Target: polysaccharide biosynthesis domain-containing protein.

Target sequence: MDPKFLKLTKLDEKIYSTFRETFKELDIKLLKPDDLKSDEAKETWRPFCNQFEGLIEDFNYGTLLRLDCEKDYTEENTIFATRVQFFAVEIARNREGYNNTVFMSKSSKS

Starting nanobody, numbered sequentially rather than by an antibody scheme: QVQLVESGGGLVQAGGSLRLSCAASGSIAGYHQVGWYRQAPGKQRELVAAIVRDGYIGYADSVKGRFTLSRDNAKNTVYLQMNSLKPEDTAVYYCNVEGIRSYWGQGTQVTVSS

Folding the sequences together gives this model.
């Protein structure tokens, strides 16, 4: 399925709009670990994620997320993120066209 | 909807090994992530090890080199081999499949005594 039309949650619109209001210029094409794990990043991510407590199932549990959206999961290209962080980044990648390369690659395998 | 049943937990001495099994009622191949979490009393549930749909297996740093995740697709079963166990590995271990919806087993207790 084309990533632009892929729905990940019931709240995709709210997650995306709030994400880009909060992280206006975060480079989601290539994340650095410090974008998620530094003390400074956590001060912004914590209140963002906490607003979805009770709305997103398992909102703060760990999930595997790719750093570079143009590469597959590998040890070097994977970070643990919370479930809300995963949704925020992946929804934005889908909407902003950054998952098109992975989508095209996976389509050729089906 | 899938049901998950964990087994293999128990009491073990530090340095010992346990193998956890998670039997699924149906196919788990289509989920983004299938794996194991653990929760110690008073702490948040944390991801221990997981396999993503394309086959990559990720481990928490605290268990790398000691734990091995594997899957038997014919049996719809996921295994966690836990070696060189430490008291800090004591927790309830939960099997999980994650996609649009998330499904959990009821958990199996692992207790590592010093």
């Amino acid at each position: 399925m084309d990533p632009k039309f892929l729905k990940l949650t019931k709240l995709d619109e709210k997650i995306y709009s709030t994400f880009r209001e909060t992280f206006k210029e975060l480079d989601i094409k290539l994340l650095k670990p410090d974008d998620l794990k530094s003390d400074e990043a956590k001060e912004t991510w914590r209140p963002f994620c906490n607003q979805f407590e009770g709305l997103i199932e398992d909102f703060n549990y760990g999930t595997l997320l790719r750093l570079d959206c143009e590469k597959d999961y590998t040890e070097e290209n994977t970070i643990f993120a919370t479930r809300v962080q995963f949704f925020a980044v992946e929804i934005a990648r889908n909407r902003e066209g950054y998952n098109n390369t992975v989508f095209m690659s996976k389509s050729s395998k089906s | 909807q899938v049901q998950l049943v964990e087994s293999g937990g128990g009491l073990v001495q530090a340095g010992g090994s346990l193998r956890l099994s998670c039997a699924a009622s149906g196919s788990i191949a289509g989920y983004h992530q299938v794996g194991w979490y653990r929760q110690a009393p008073g702490k948040q549930r944390e991801l221990v090890a997981a396999i993503v749909r394309d086959g990559y297996i990720g481990y928490a740093d605290s268990v790398k080199g000691r734990f091995t995740l594997s899957r038997d697709n014919a049996k719809n079963t996921v295994y966690l081999q836990m070696n060189s166990l430490k008291p800090e590995d004591t927790a309830v271990y939960y099997c999980n499949v994650e996609g649009i919806r998330s499904y959990w087993g009821q958990g199996t207790q692992v207790t590592v005594s010093s």

All structures and binding changes described here were predicted by computation, and none was measured.

## Variant 1: A50L and Y56R

The starting nanobody, the first template, received two swaps in CDR2. A50 grazed target L64, while Y56 lay against target Y73, T74, E75 and T78 and hydrogen-bonded to the E75 backbone. The variant was predicted to bind much more weakly. It could not be placed reliably on the target, but arginine may have been a poor substitute for the flat ring, or leucine may have crowded the interface.

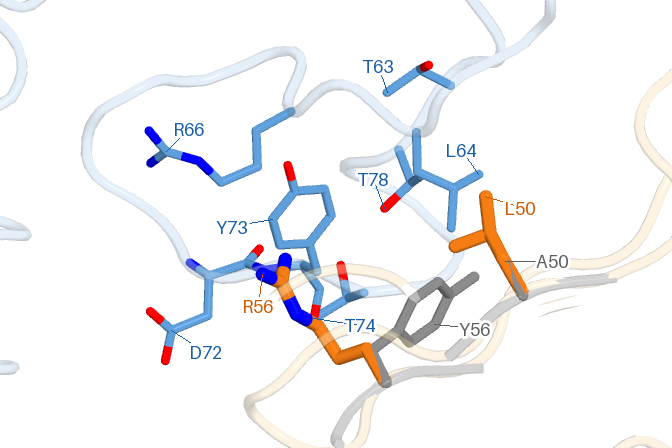
Y56R and A50L overlaid on the template's pose, with old side chains gray, new ones orange and target residues, including L64, Y73 and T78, blue. The close-ups each come from a single predicted structure, whose polar contacts are dashed; the discussion ignores those that don't recur across predictions.

## Variant 2: Y56F and S102D

Binder Y56 lost its hydroxyl, and CDR3 residue S102, which hydrogen-bonded to target D58, became aspartate. Computed binding went down, and the template was retained. No dependable pose emerged, although a carboxylate beside the acidic D58 would plausibly be repelled.

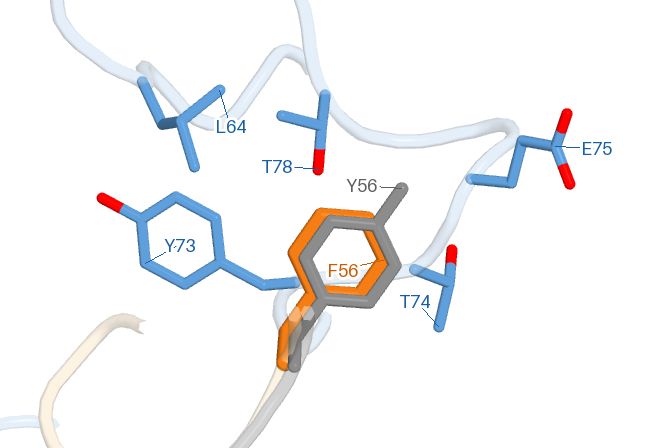
Y56F beside target L64, Y73, T74, E75 and T78.

## Variant 3: Y56F and I100S

Y56F was next paired with a swap at CDR3 residue I100, whose backbone hydrogen-bonded to target R83. This variant was predicted to bind more tightly and became the template. F56 kept the packing against target Y73, T74, E75 and T78 without the hydrogen bond, and S100 kept the backbone bond. The hydroxyl thus appeared dispensable, pointing to S102D as the liability in variant 2. The contacts did not explain the gain itself.

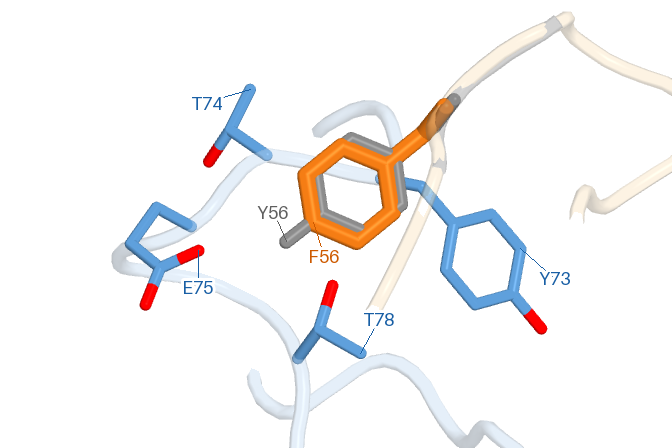
Y56F with target Y73, T74, E75 and T78.

## Variant 4: G99N and S100T

Both swaps enlarged CDR3 residues whose backbones hydrogen-bonded to target R83. Weaker binding was predicted, and neither was kept. The pose was uncertain; glycine permits unusual backbone angles, so its loss, or the added branch at position 100, may have strained the loop.

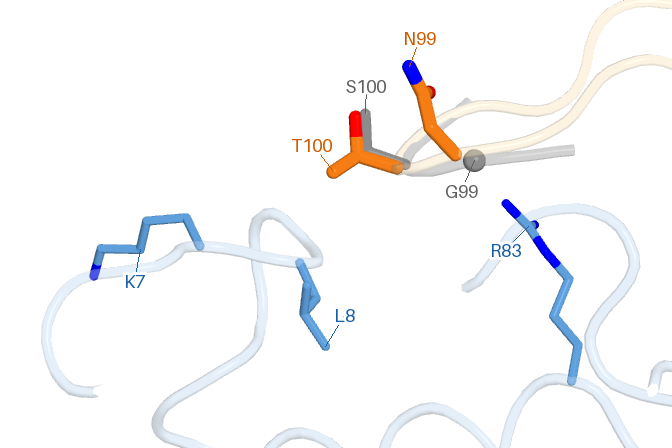
G99N and S100T near target K7, L8 and R83.

## Variant 5: H32N and Y59S

In the template, CDR1 residue H32 rested against target Y73 and F86 and hydrogen-bonded to the target's L64 backbone, whereas CDR2 residue Y59 only brushed target F80. With both rings replaced by small polar groups, computed binding fell sharply and the variant was dropped. No trustworthy contacts were available, but asparagine probably could not cover the target's two aromatic side chains as a ring did.

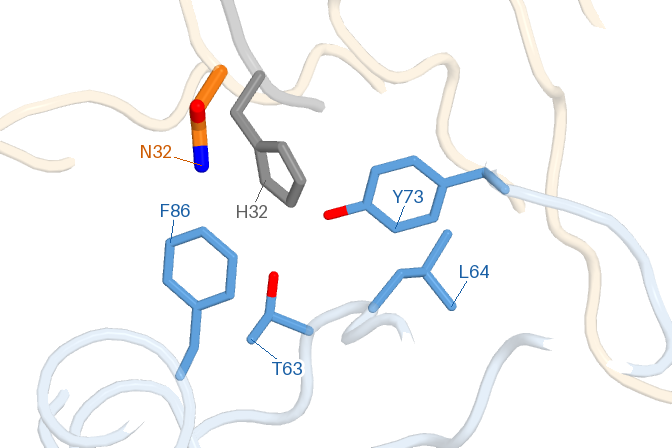
H32N with target T63, L64, Y73 and F86.

## Variant 6: G58F and Y59H

CDR2 residues G58 and Y59 made only marginal contact with target L64 and F80, respectively. Computed binding was essentially unchanged, so the template stood. F58 packed against target L64, and H59 had no stable partner. Binder R53 gained packing on target Y73 but approached the like-charged target R66. Meanwhile, binder L47 lost contact with target G62, and the unfavorable pairing of binder D54 with target D72 disappeared. These gains and losses may have cancelled.

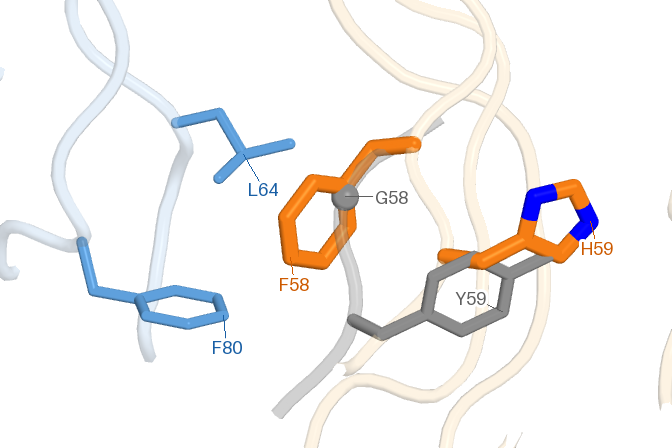
G58F and Y59H beside target L64 and F80.

## Variant 7: F56W and Y59F

Binder F56, lying across target Y73, T74, E75 and T78, was enlarged, and binder Y59, at the edge of target F80, lost its hydroxyl. The variant was predicted to bind far more weakly and was discarded. Its placement was unreliable, but the indole may have been too large for a surface that accommodated a single ring.

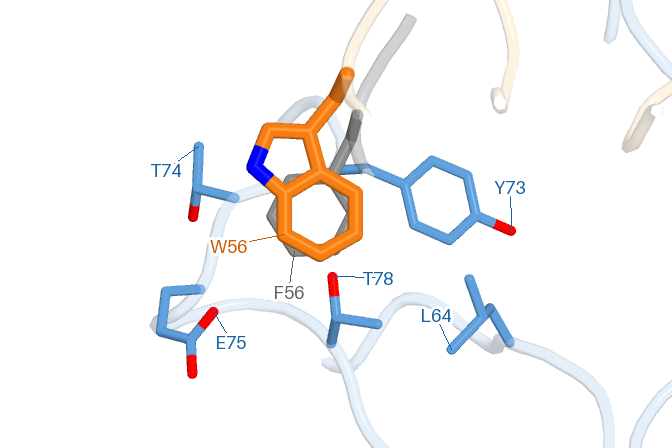
F56W among target L64, Y73, T74, E75 and T78.

## Variant 8: A50T and Y59W

Binder A50 and Y59, in light contact with target L64 and F80 respectively, both received larger side chains. Computed binding dropped steeply, leaving the template in place. Crowding at either site was a possible cause, though no credible pose was available to distinguish them.

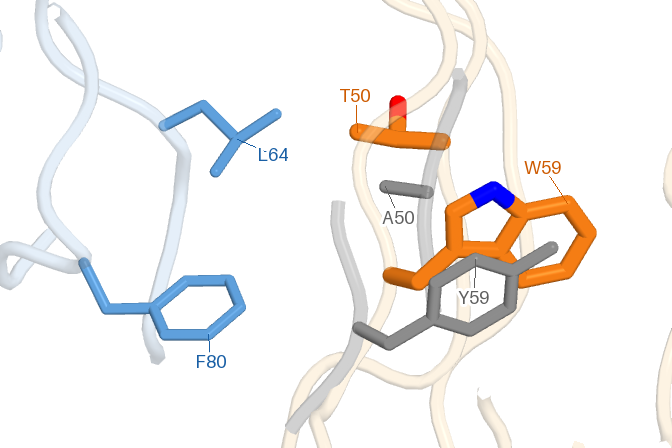
A50T and Y59W near target L64 and F80.

## Variant 9: V52L and E98F

CDR2 residue V52 touched target L64 and Y73. CDR3 residue E98 hydrogen-bonded to target T63 and lay against target R83, forming a salt bridge. The variant was predicted to bind much more tightly, and both swaps entered the template.

L52 kept valine's partners, while F98 packed against target T63, R83, F86 and F87. Target R83 lost the salt bridge and its bond to the binder's G99 backbone, but gained hydrogen bonds from binder Y37 and N96. Binder F56 now reached target L64, binder Q33 lost its bond to that residue's backbone, and binder D54 no longer sat close to target D72. The phenyl ring probably suited this partly aromatic patch better than a carboxylate, which is costly to bury, although its effect was not separated from that of V52L.

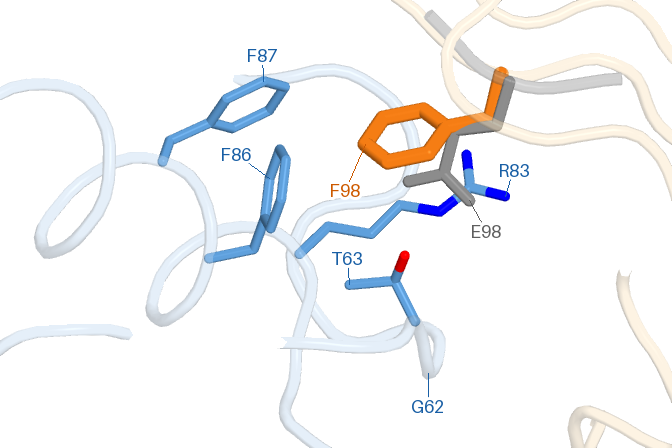
E98F with target G62, T63, R83, F86 and F87.

## Variant 10: A29P and F56W

CDR1 residue A29 had no lasting target contact, whereas binder F56 touched target L64, Y73, T74, E75 and T78. Computed binding went down markedly, and the swaps were rejected. The pose was unresolved. A second large loss with F56W strengthened the case for a size limit there, though proline could also have distorted CDR1.

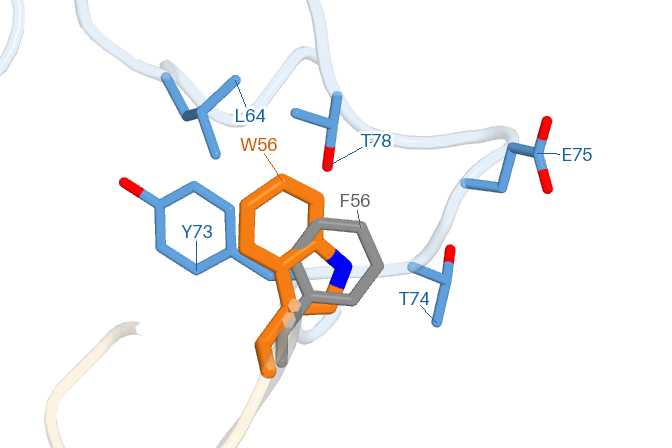
F56W overlaid on the template's pose, with target L64, Y73, T74, E75 and T78.

## Variant 11: D54S and S100A

CDR2 residue D54 skimmed target Y73 and K106, and CDR3 residue S100 skimmed target L8. Predicted binding stayed about level, and the template was unchanged. S54 made glancing contact with target D72 and Y73, as did A100 with L8, suggesting that both side chains were peripheral.

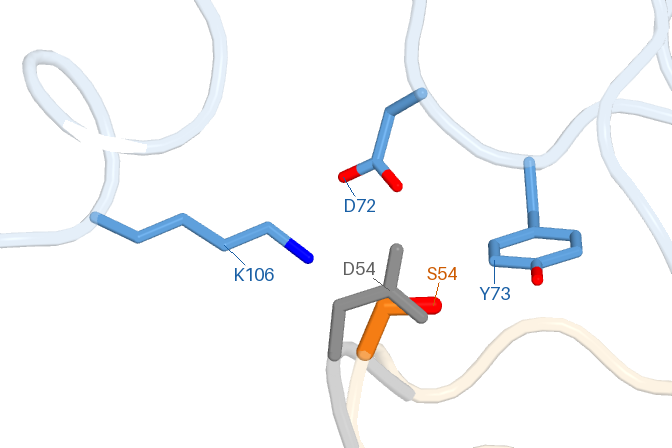
D54S near target D72, Y73 and K106.

## Variant 12: R101N and S102K

In CDR3, R101 only just reached target E57, while S102 packed against E57 and hydrogen-bonded to target D58 and R83. Much weaker binding was predicted, and the variant was set aside. No reliable complex was obtained. Despite the acidic neighbors, lysine may have been too long to replace serine's bonds, and it could have been repelled by R83.

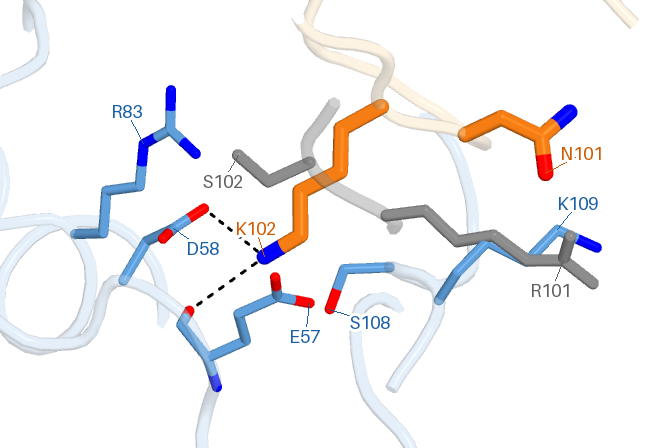
R101N and S102K with target residues including E57, D58 and R83.

## Variant 13: G30S and H32F

Both swaps fell in CDR1, where G30 had no persistent target contact and H32 sat against target Y73 and F86. Computed binding went up, making this the new template. S30 likewise found no steady partner, and F32 kept both aromatic neighbors. The less polar ring probably matched them better, although an effect of S30 on loop shape could not be excluded.

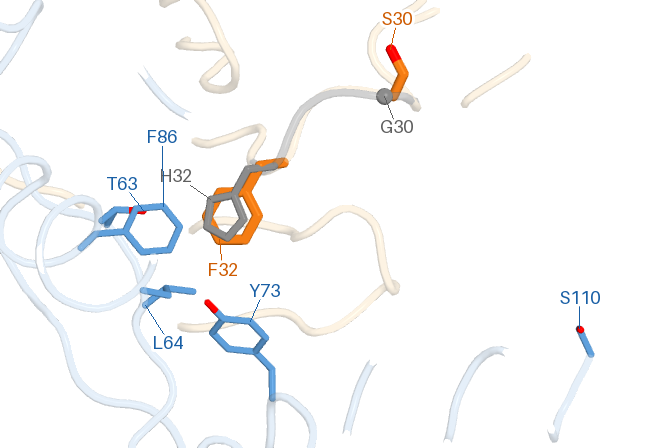
G30S and H32F with target residues including L64, Y73 and F86.

## Variant 14: F32W and S102M

Binder F32 packed against target Y73 and F86, and binder S102 hydrogen-bonded to target D58 and R83 and, through its backbone, to target E57. The variant was predicted to bind far more weakly and was not adopted. Its pose was uncertain, but methionine lacks serine's hydroxyl, and tryptophan may have overfilled the aromatic site.

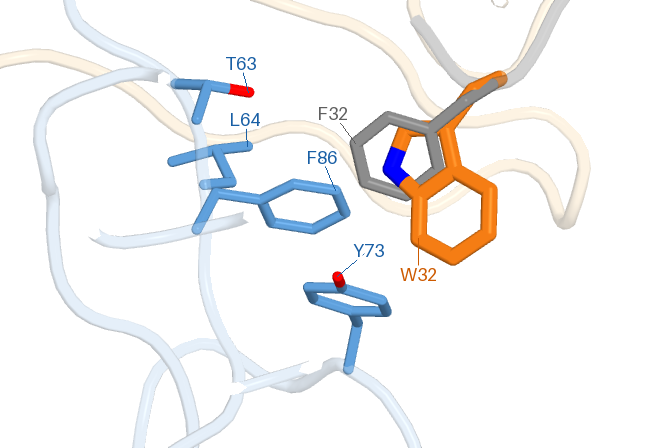
F32W beside target T63, L64, Y73 and F86.

## Variant 15: A50L and S102N

Binder A50 scarcely met target L64, while binder S102 held its bonds to target E57, D58 and R83. Computed binding declined, and the template was kept. L50 packed against target T63 and L64, and binder Y37 gained contact with target Y61. However, binder Q33 and L47 lost their packing on T63, and binder L52 lost its packing on L64. N102 preserved serine's contacts except the backbone bond to E57. Leucine seemed to displace its neighbors from the target, though the lost bond may also have mattered.

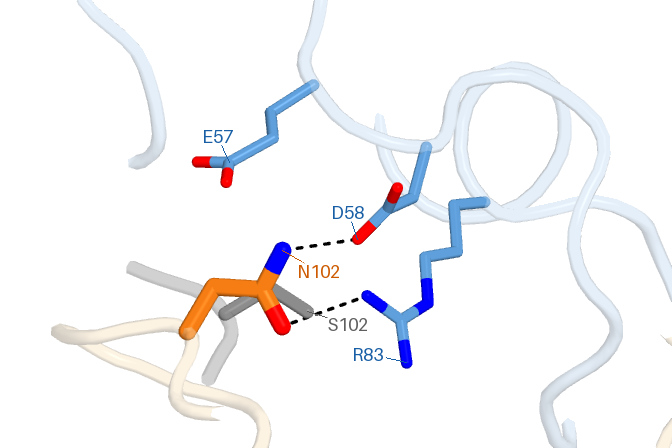
S102N with target E57, D58 and R83.

## Variant 16: F32W and F98L

These binder phenylalanines shared target F86, with F32 also touching target Y73 and F98 touching target T63, R83 and F87. Computed binding fell substantially, so both were retained. No dependable pose was found. Leucine may have covered too little of the patch, and F32W, present in another large loss, may again have been too bulky.

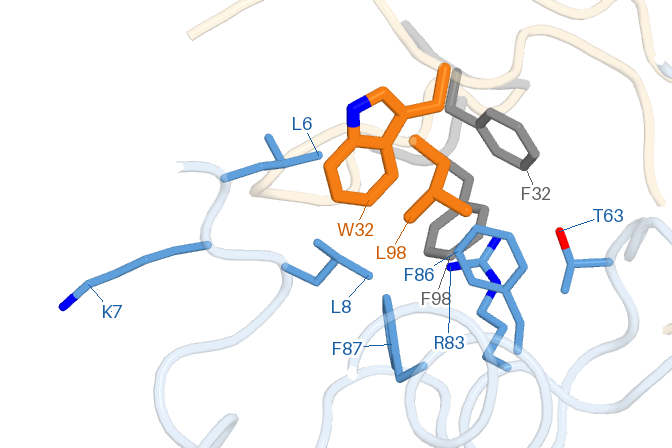
F32W and F98L with target residues including T63, R83, F86 and F87.

## Variant 17: V34T and I57T

Neither V34 in CDR1 nor I57 in CDR2 made stable contact with the target. The variant was predicted to bind about as tightly as the template and was not carried forward. Neither threonine engaged the target, which probably accounted for the tolerance. Binder Q33 regained its bond to the target's L64 backbone and binder A50 packed against L64, without evident benefit.

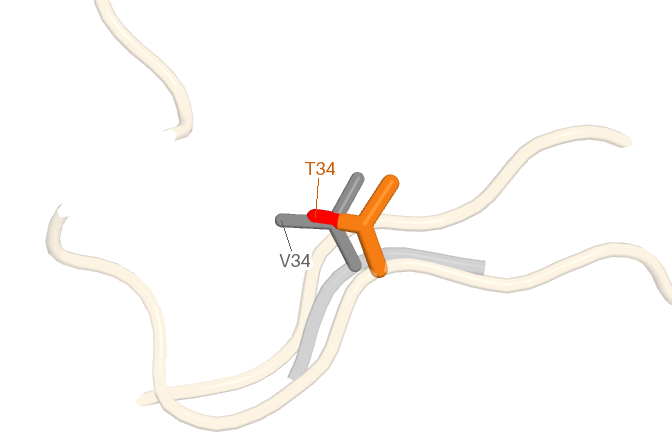
V34T, with no target residue near enough to be drawn.

## The resulting design and what the predictions favored

The best design was variant 13, which carried G30S, H32F, V52L, Y56F, E98F and I100S and was predicted to bind much more tightly than the starting nanobody.

Final sequence: QVQLVESGGGLVQAGGSLRLSCAASGSIASYFQVGWYRQAPGKQRELVAAILRDGFIGYADSVKGRFTLSRDNAKNTVYLQMNSLKPEDTAVYYCNVFGSRSYWGQGTQVTVSS

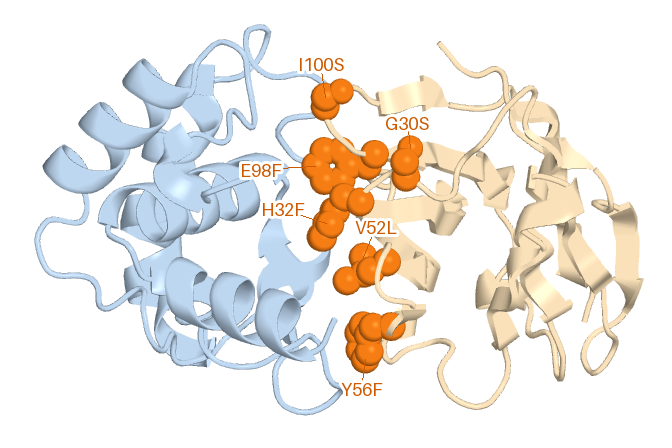
The final complex, with the target pale blue, the binder pale orange and side chains that differ from the start as orange spheres.

The predictions favored hydrophobic side chains of closely matched size. Phenylalanine suited binder position 98 against target T63, R83, F86 and F87, position 32 against target Y73 and F86, and position 56 across target L64, Y73, T74, E75 and T78. Leucine at binder position 52 covered target L64 and Y73.

Polar contacts completed the modelled interface. A small hydrogen-bonding residue, serine, was preferred at binder position 102 among target E57, D58 and R83, while binder Y37 and N96 also bonded to R83 and binder R101 paired with E57. Other framework contacts were present but never varied: binder R45 and W104 on target Y61, binder L47 and A60 on target F80, and binder K64 with target E75.

Because swaps came in pairs, individual effects remained inferences. Within that limit, the predictions argued against tryptophan at binder positions 32 and 56, non-aromatic replacements at 32, 56 and 98, and added bulk at 50. They also favored keeping glycine at 99 and avoiding charged or longer side chains at 102.